# Fitting a nanobody to a DUF5678 domain

How do you grip a surface that mixes charge with grease? Our target, a DUF5678 domain-containing protein from Chloroflexota, offers helical arginines, exposed hydrophobic side chains and a strand with backbone groups available for hydrogen bonding. A binder has to satisfy them all, while paying for the water it strips from each charge.

The target sequence: MVMQLAVNELTVAQLEHVAREKNTTPQRLAEQAIREFLRSEARRTMQREMNTFFQLHARLLEDYSGQYVAIHQGKLVDHDSDQLALYQRVDRRYRNTPVLIKQVLANPEEEYTFRSPTLEGAS

The starting nanobody: QVKLEESGGGLVQAGGSLRLSCAASGSTSSIFIMGWFRQAPGKEREFVADIVLRSGITYYADSVKGRFTIYRDNYKNTVYLQMNSLKPEDTAVYYCNALLSPGSPGYWGQGTQVTVSS

Predicted starting complex, target first:
């Protein structure tokens, strides 16, 4: 389903200007901005689920070390050693809702973002 | 600066599977979201899937839900798109996209062609 949104003339003009500067269309620019906003708005929910992961971590490490776990609404809802299989089940069961998926590692605060390459001579 | 290299595209029969990969290099520790868009001839580029890197939370376009799965490997700075039950309408150039922070310009790969024959 595609939603139609009314946007005032000043905002449209600004979108058109920025879109030209970035060699894109106003529609693509607006969709990207809305997507970024919605992902960021889910951050508060993600923080609560992250806190649940930290609270459960000692038990998760005992039972599911090295596995991936799915946390939703403050509870462990699924786990699997196979990340792809886990995502497939979660995607089927929890359509359109955010579900936290993390690997259970000895360090619960291990970085879950990409790492910058190590520069030669900086190691 | 972030560079994105897609791989895994190709020709496949309908009903088949492919796995796309997008390897990120450069200043990658700041990447917030990684994802995939696609563009078929004569059509606008459309969203396919993305993943929020810190949490592993994923989002999908309705047209690919249940068939495509996005996931990642933090140690390889790589995001994967597993594409199953492929249809001719999935034929497109697939582009990897990385967003570093809300409101920042995104980075794009050069694209990889996926062709699904009937």

Every structure and every change in binding here is a computed prediction, unconfirmed by measurement. Numbering runs sequentially along each chain, without an antibody scheme.

At the start, the binder's CDR2 loop and neighboring framework reach the target's R39, Y87 and I101, CDR1 meets its F114, and CDR3 lies by its E36. Each mutant is built on the best design so far and compared with it.

## 1. I33L/D50E/L99R

The binder's I33 rests on target R39, its D50 forms salt bridges with R35 and R39, and its L99 lies against E36. The I33L/D50E/L99R mutant is predicted to bind far worse. No reliable pose emerges. Lengthening the acid may upset its arginine pairing, but we cannot separate the three mutations.

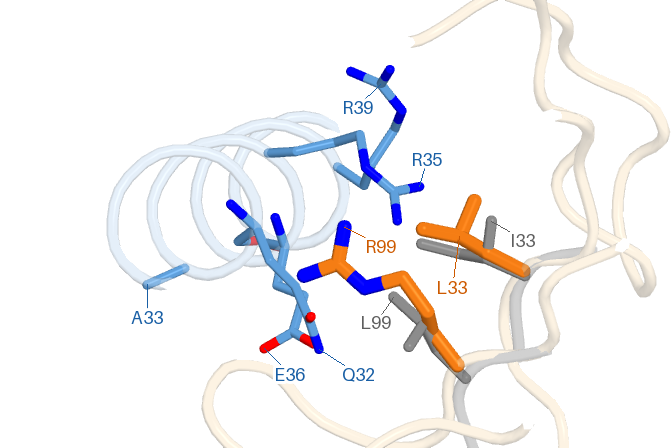
L99R and I33L, laid onto the earlier pose near target R35, E36 and R39, with old side chains gray, new ones orange and target residues blue. In every panel, a dashed line is a polar contact in that particular model; a bond that most other predictions lack is treated as absent in the text.

## 2. S55K

In CDR2, S55 makes a backbone hydrogen bond with target I101. The predicted outlook for S55K is negative. Lysine keeps that bond and reaches target M50 and L100, while the binder's N77 loses its bond to the target's R115 backbone. A positive charge near target R43 is plausibly unwelcome.

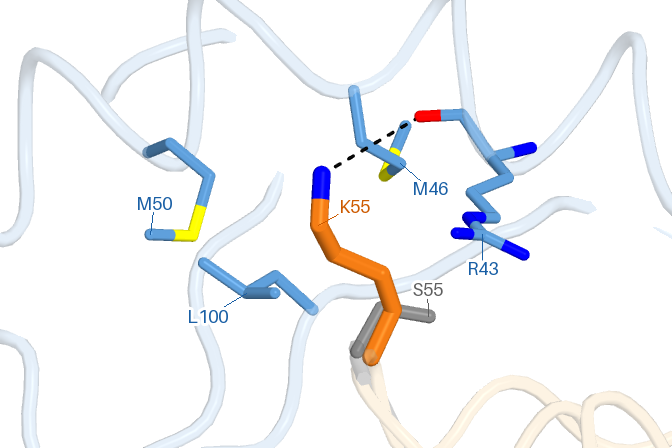
S55K beside target R43, M46, M50 and L100.

## 3. I33V

I33V trims one carbon from the CDR1 residue resting on target R39. According to the prediction, it makes the binder better at holding the target, so we carry it forward. Valine keeps the contact; elsewhere, binder N74 gains target E111 and binder F47 leaves R35. The smaller side chain may simply fit more comfortably.

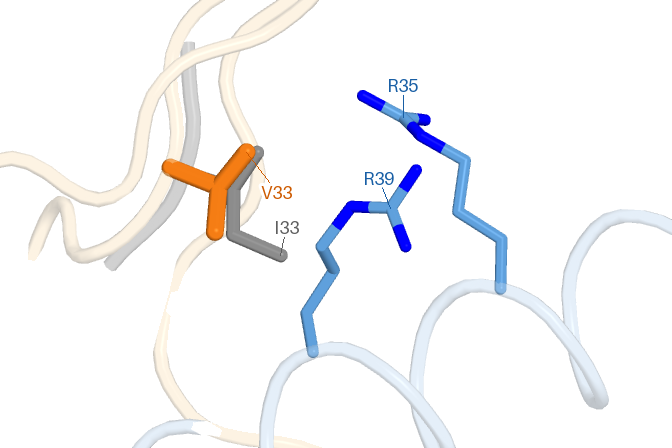
I33V with target R35 and R39.

## 4. S55Y

S55Y puts an aromatic ring on the serine whose backbone pairs with target I101. In the model it outperforms the best design so far and takes its place. Tyrosine keeps the backbone bond and spreads over target A42, R43, M46, M50 and L100, although binder N74 lets go of E111. It probably covers this largely hydrophobic patch without the repulsion lysine brings.

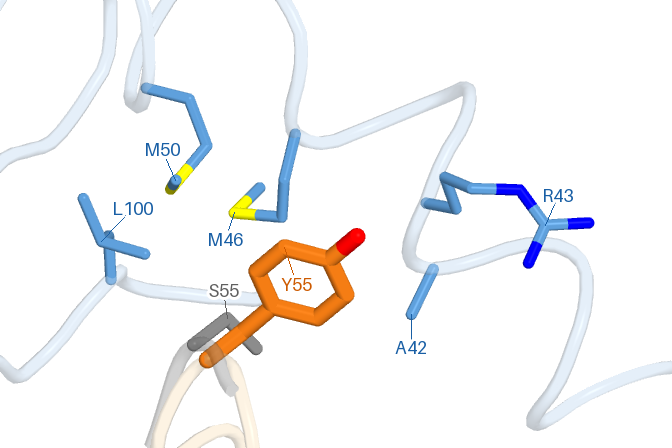
S55Y among target A42, R43, M46, M50 and L100.

## 5. T28I/L53S/R54K

The binder's T28 and L53 both touch target F114; T28 also bonds to the backbone of R115, and binder R54 to that of Y112. The computed effect of T28I/L53S/R54K is unfavorable. Neither I28 nor S53 holds a steady contact, and K54 lies against target E111. Binder A24 and M34 also leave F114, so uncovering that ring is a likely cost.

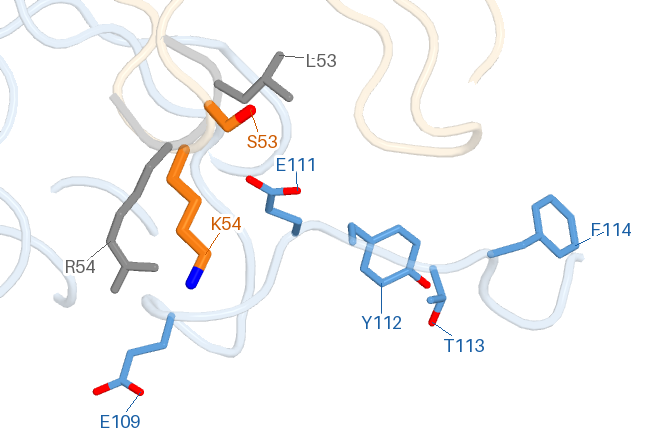
R54K and L53S near target E111, Y112, T113 and F114.

## 6. R54G

R54G removes the side chain from the residue whose backbone pairs with target Y112. This mutant is expected to bind about equally well, and the best design so far stands. Glycine bonds through its backbone to target K102 instead, while binder F32 and V52 pick up R43. The arginine side chain appears dispensable.

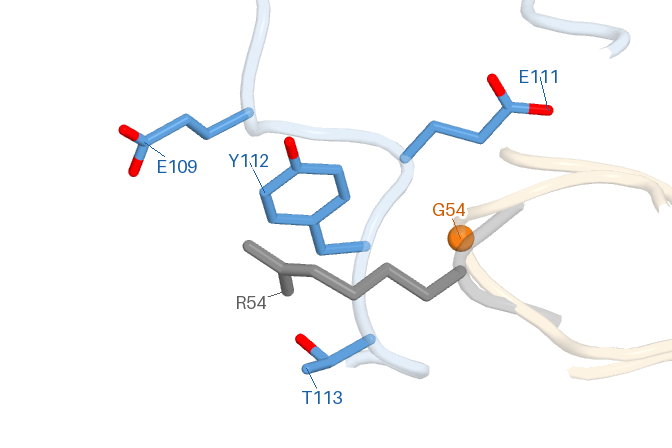
R54G near target E109, E111, Y112 and T113.

## 7. L53I/R54G/Y55E

Here are three CDR2 neighbors: L53 on target F114, R54 paired with Y112, and Y55 on the patch around M50. The predicted outlook for L53I/R54G/Y55E is positive, and all three mutations go forward.

I53 now touches both T113 and F114 on the target, and G54 keeps the Y112 bond. E55 retains the I101 bond, lies against M50 and forms a salt bridge with R43. Since R54G alone was neutral, the added packing or charge pairing may be responsible, but neither is isolated.

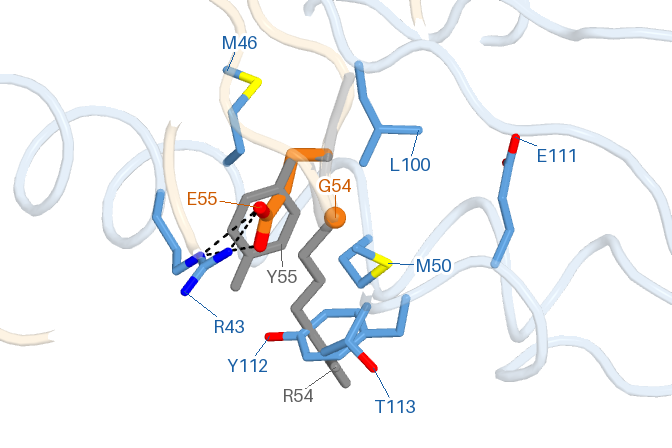
Y55E and R54G with target R43, M50 and Y112.

## 8. T28R/G56D/T58I

The binder's T28 holds target F114 and R115, its G56 backbone bonds to Y87, and its T58 touches Y87 and bonds to D91. According to the prediction, T28R/G56D/T58I loosens the grip. The pose shifts: D56 finds a salt bridge with target K102, but R28 and I58 only graze the target, and binder M34 and I53 leave F114. The new ion pair apparently cannot repay those losses.

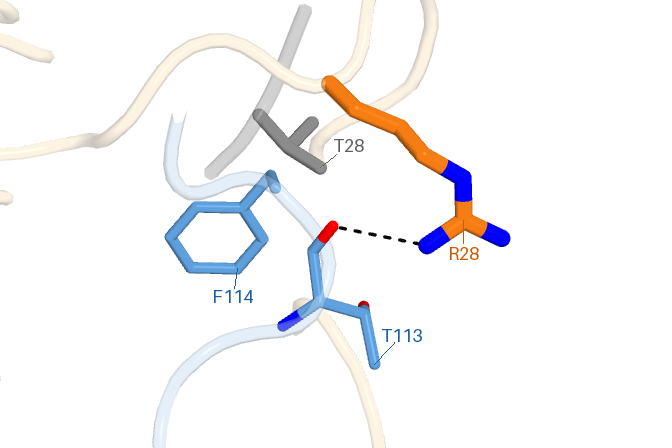
T28R by target T113 and F114, with the old binder laid onto the new pose.

## 9. P102R

In CDR3, P102 only brushes target E36. P102R is modelled to fall short of the best design so far. Arginine likewise just brushes E36, forming no salt bridge, and framework contacts with target Q83, Y87 and T113 are lost. The local contacts don't explain this; perhaps proline helps shape the loop.

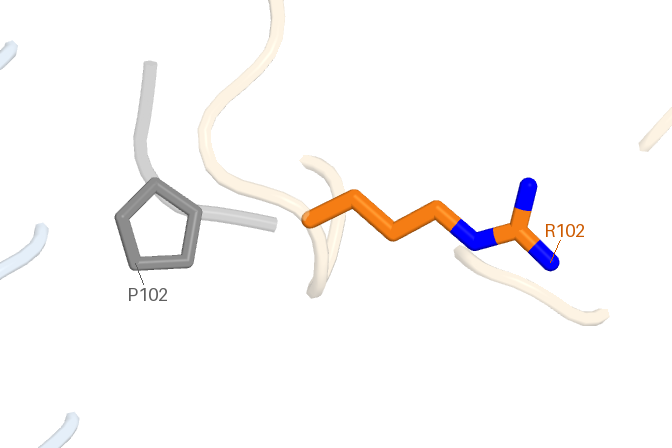
P102R, with the old binder laid onto the new pose and no target residue close enough to draw.

## 10. G103S

Next door, G103 has only faint contact with target K22 and E36. The predicted effect of G103S is strongly unfavorable. The model finds no convincing pose. Glycine can adopt backbone angles that other residues resist, and CDR3 may depend on that.

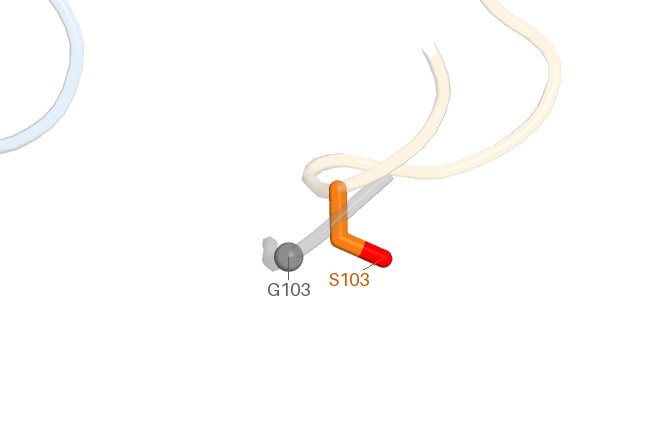
G103S, with no target residue close enough to draw.

## 11. E55M/I57W/N97K

The binder's E55 pairs with target R43 and I101, its I57 sits on A42, M46 and P98, and its N97 bonds to R35. The E55M/I57W/N97K mutant is expected to bind far worse. In a shifted pose, M55 and W57 settle around target P98, K97 has no stable partner, and binder A24, I31 and M34 leave F114. Lost polar anchors, extra bulk and a lysine near R35 could each contribute.

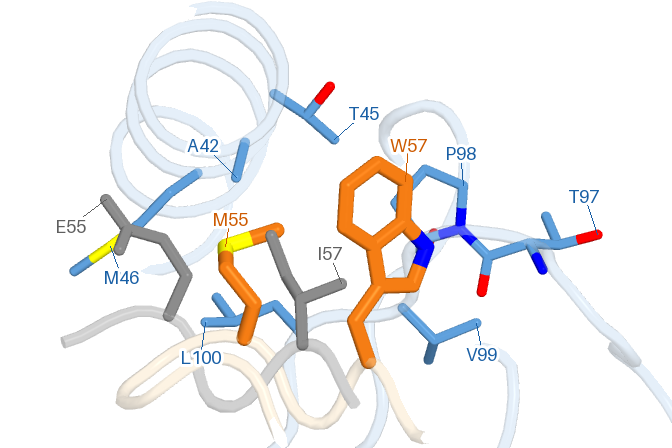
E55M and I57W near target A42, T45, M46 and P98.

## 12. G54P

G54 pairs with the backbone of target Y112. For G54P, the computed outlook is negative. Proline leans on Y112, but the hydrogen bond disappears, as does one from binder R72 to target Q83. Arginine and glycine can both make that backbone bond; proline, with its rigid ring and no amide hydrogen, seems poorly suited to it.

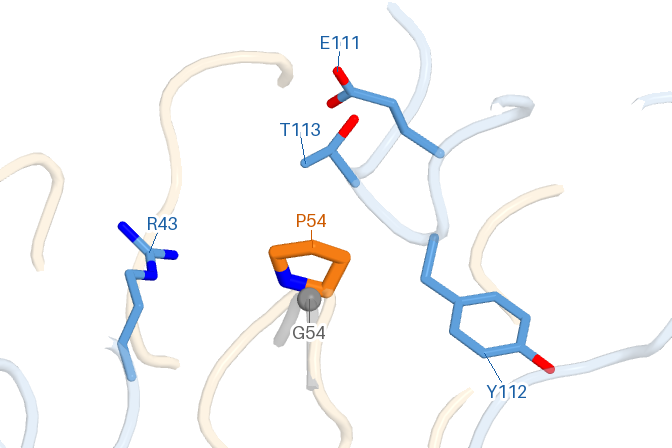
G54P beside target R43, E111, Y112 and T113.

## 13. G56M

The backbone of G56 bonds to target Y87. According to the prediction, G56M makes the binder much worse at holding the target. Methionine touches target Y87 and I101, but binder E55 and R72 both lose their bonds to the I101 backbone. A side chain here probably wedges the two proteins apart.

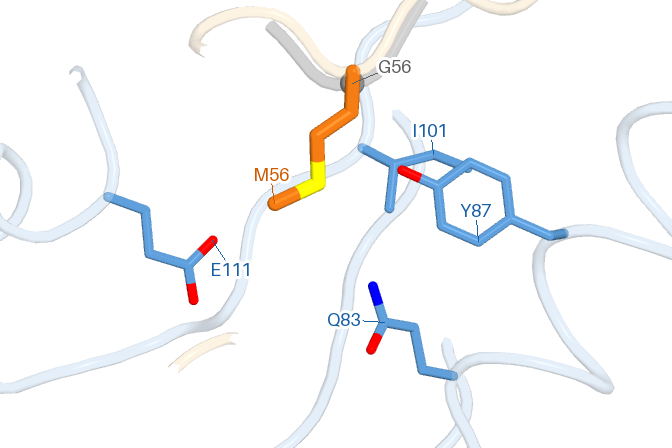
G56M among target Q83, Y87, I101 and E111.

## 14. G26P/S27R/E55D

In CDR1, G26 and S27 skim the target near S116, while E55 in CDR2 pairs with target R43. G26P/S27R/E55D is predicted to trail the best design so far by a wide margin. No dependable pose appears. Aspartate may be too short, or proline may distort CDR1; this mutant cannot tell us which.

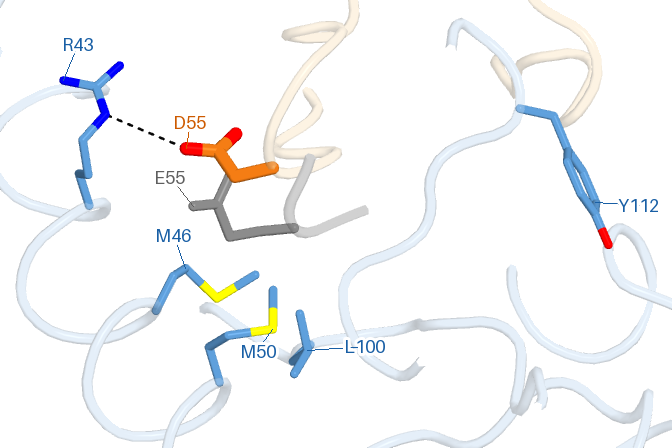
E55D near target R43, M46, M50, L100 and Y112.

## 15. G103I

G103I places a branched side chain on the glycine that skirts target K22 and E36. The modelled effect is strongly unfavorable, with no trustworthy pose. Small, polar serine and bulky, hydrophobic isoleucine fare alike, which suggests that the loop needs glycine itself.

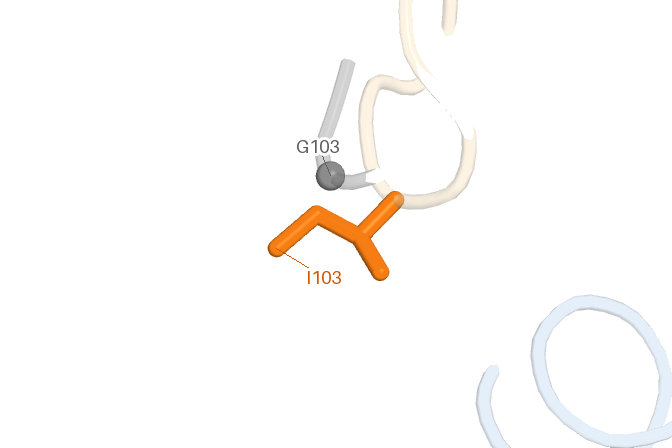
G103I, with no target residue near enough to show.

## 16. V33D

V33D puts an acid on the CDR1 residue that touches target R39. This mutant is predicted to bind far worse. Aspartate does form a salt bridge with R39, while binder N74 loses target T113. But binder D50 already pairs with that arginine, and burying a second acid may cost more in dehydration and repulsion than it returns.

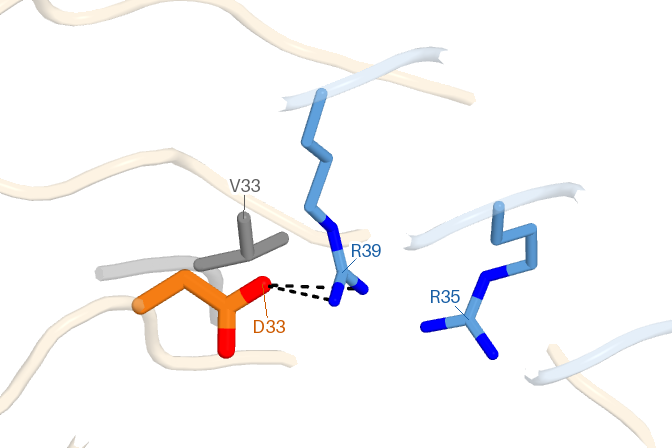
V33D facing target R35 and R39.

## 17. E55N/G56F/S104G

The binder's E55 holds target R43 and I101, its G56 bonds to Y87, and its S104 is at the fringe of Q32 and E36. The predicted outlook for E55N/G56F/S104G is strongly negative. N55 lacks both the salt bridge and the backbone bond, G104 stays peripheral, and F56 presses on target Y87 and I101. Binder R72 loses its bonds to Q83 and I101, echoing G56M, although the other mutations may contribute.

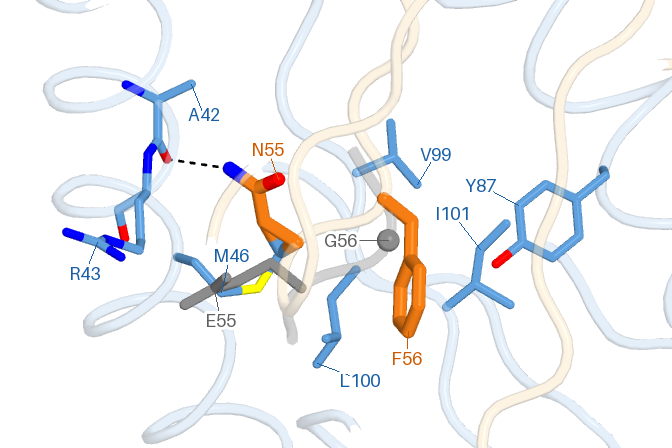
E55N and G56F near target R43, M46, Y87 and I101.

## What this target wants

The best design overall is mutant 7, which carries I33V/L53I/R54G/Y55E relative to the start. It is predicted to bind far better than the starting nanobody, with a confidently modelled interface.

Its sequence: QVKLEESGGGLVQAGGSLRLSCAASGSTSSIFVMGWFRQAPGKEREFVADIVIGEGITYYADSVKGRFTIYRDNYKNTVYLQMNSLKPEDTAVYYCNALLSPGSPGYWGQGTQVTVSS

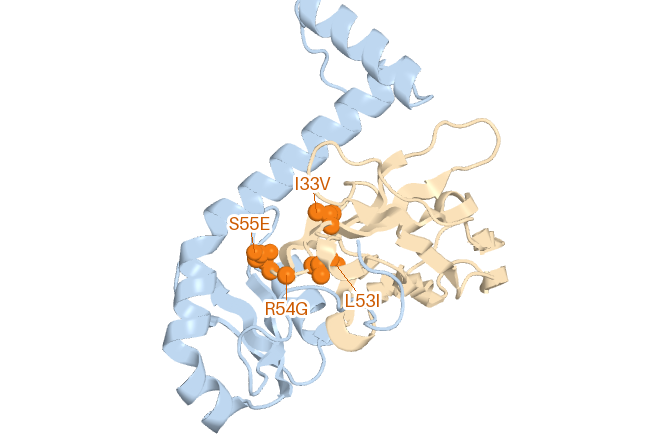
The final complex, with the target pale blue, the binder pale orange and side chains that differ from the start as orange spheres.

The predictions favor a CDR2 that lies close against the target, with binder positions 54, 55 and 56 hydrogen-bonding through their backbones to target Y112, I101 and Y87. That means avoiding proline at 54 and keeping glycine at 56. Position 55 does well with tyrosine or, alongside I53 and G54, with a glutamate that reaches target R43; lysine is disfavored.

They favor keeping target F114 enclosed by the binder's A24, T28, I31, M34 and a hydrophobic residue at 53. At target R35 and R39, the best design keeps binder D50 and N97 as polar partners, with a compact, uncharged valine at 33. Binder T58, Y60, T69 and Y71 cover the target helix from Q83 to D91, though none is tested alone.

Finally, the predictions favor leaving the binder's P102 and G103 in place, however little they touch, and avoiding new salt bridges or bulk that come at the expense of an existing close fit.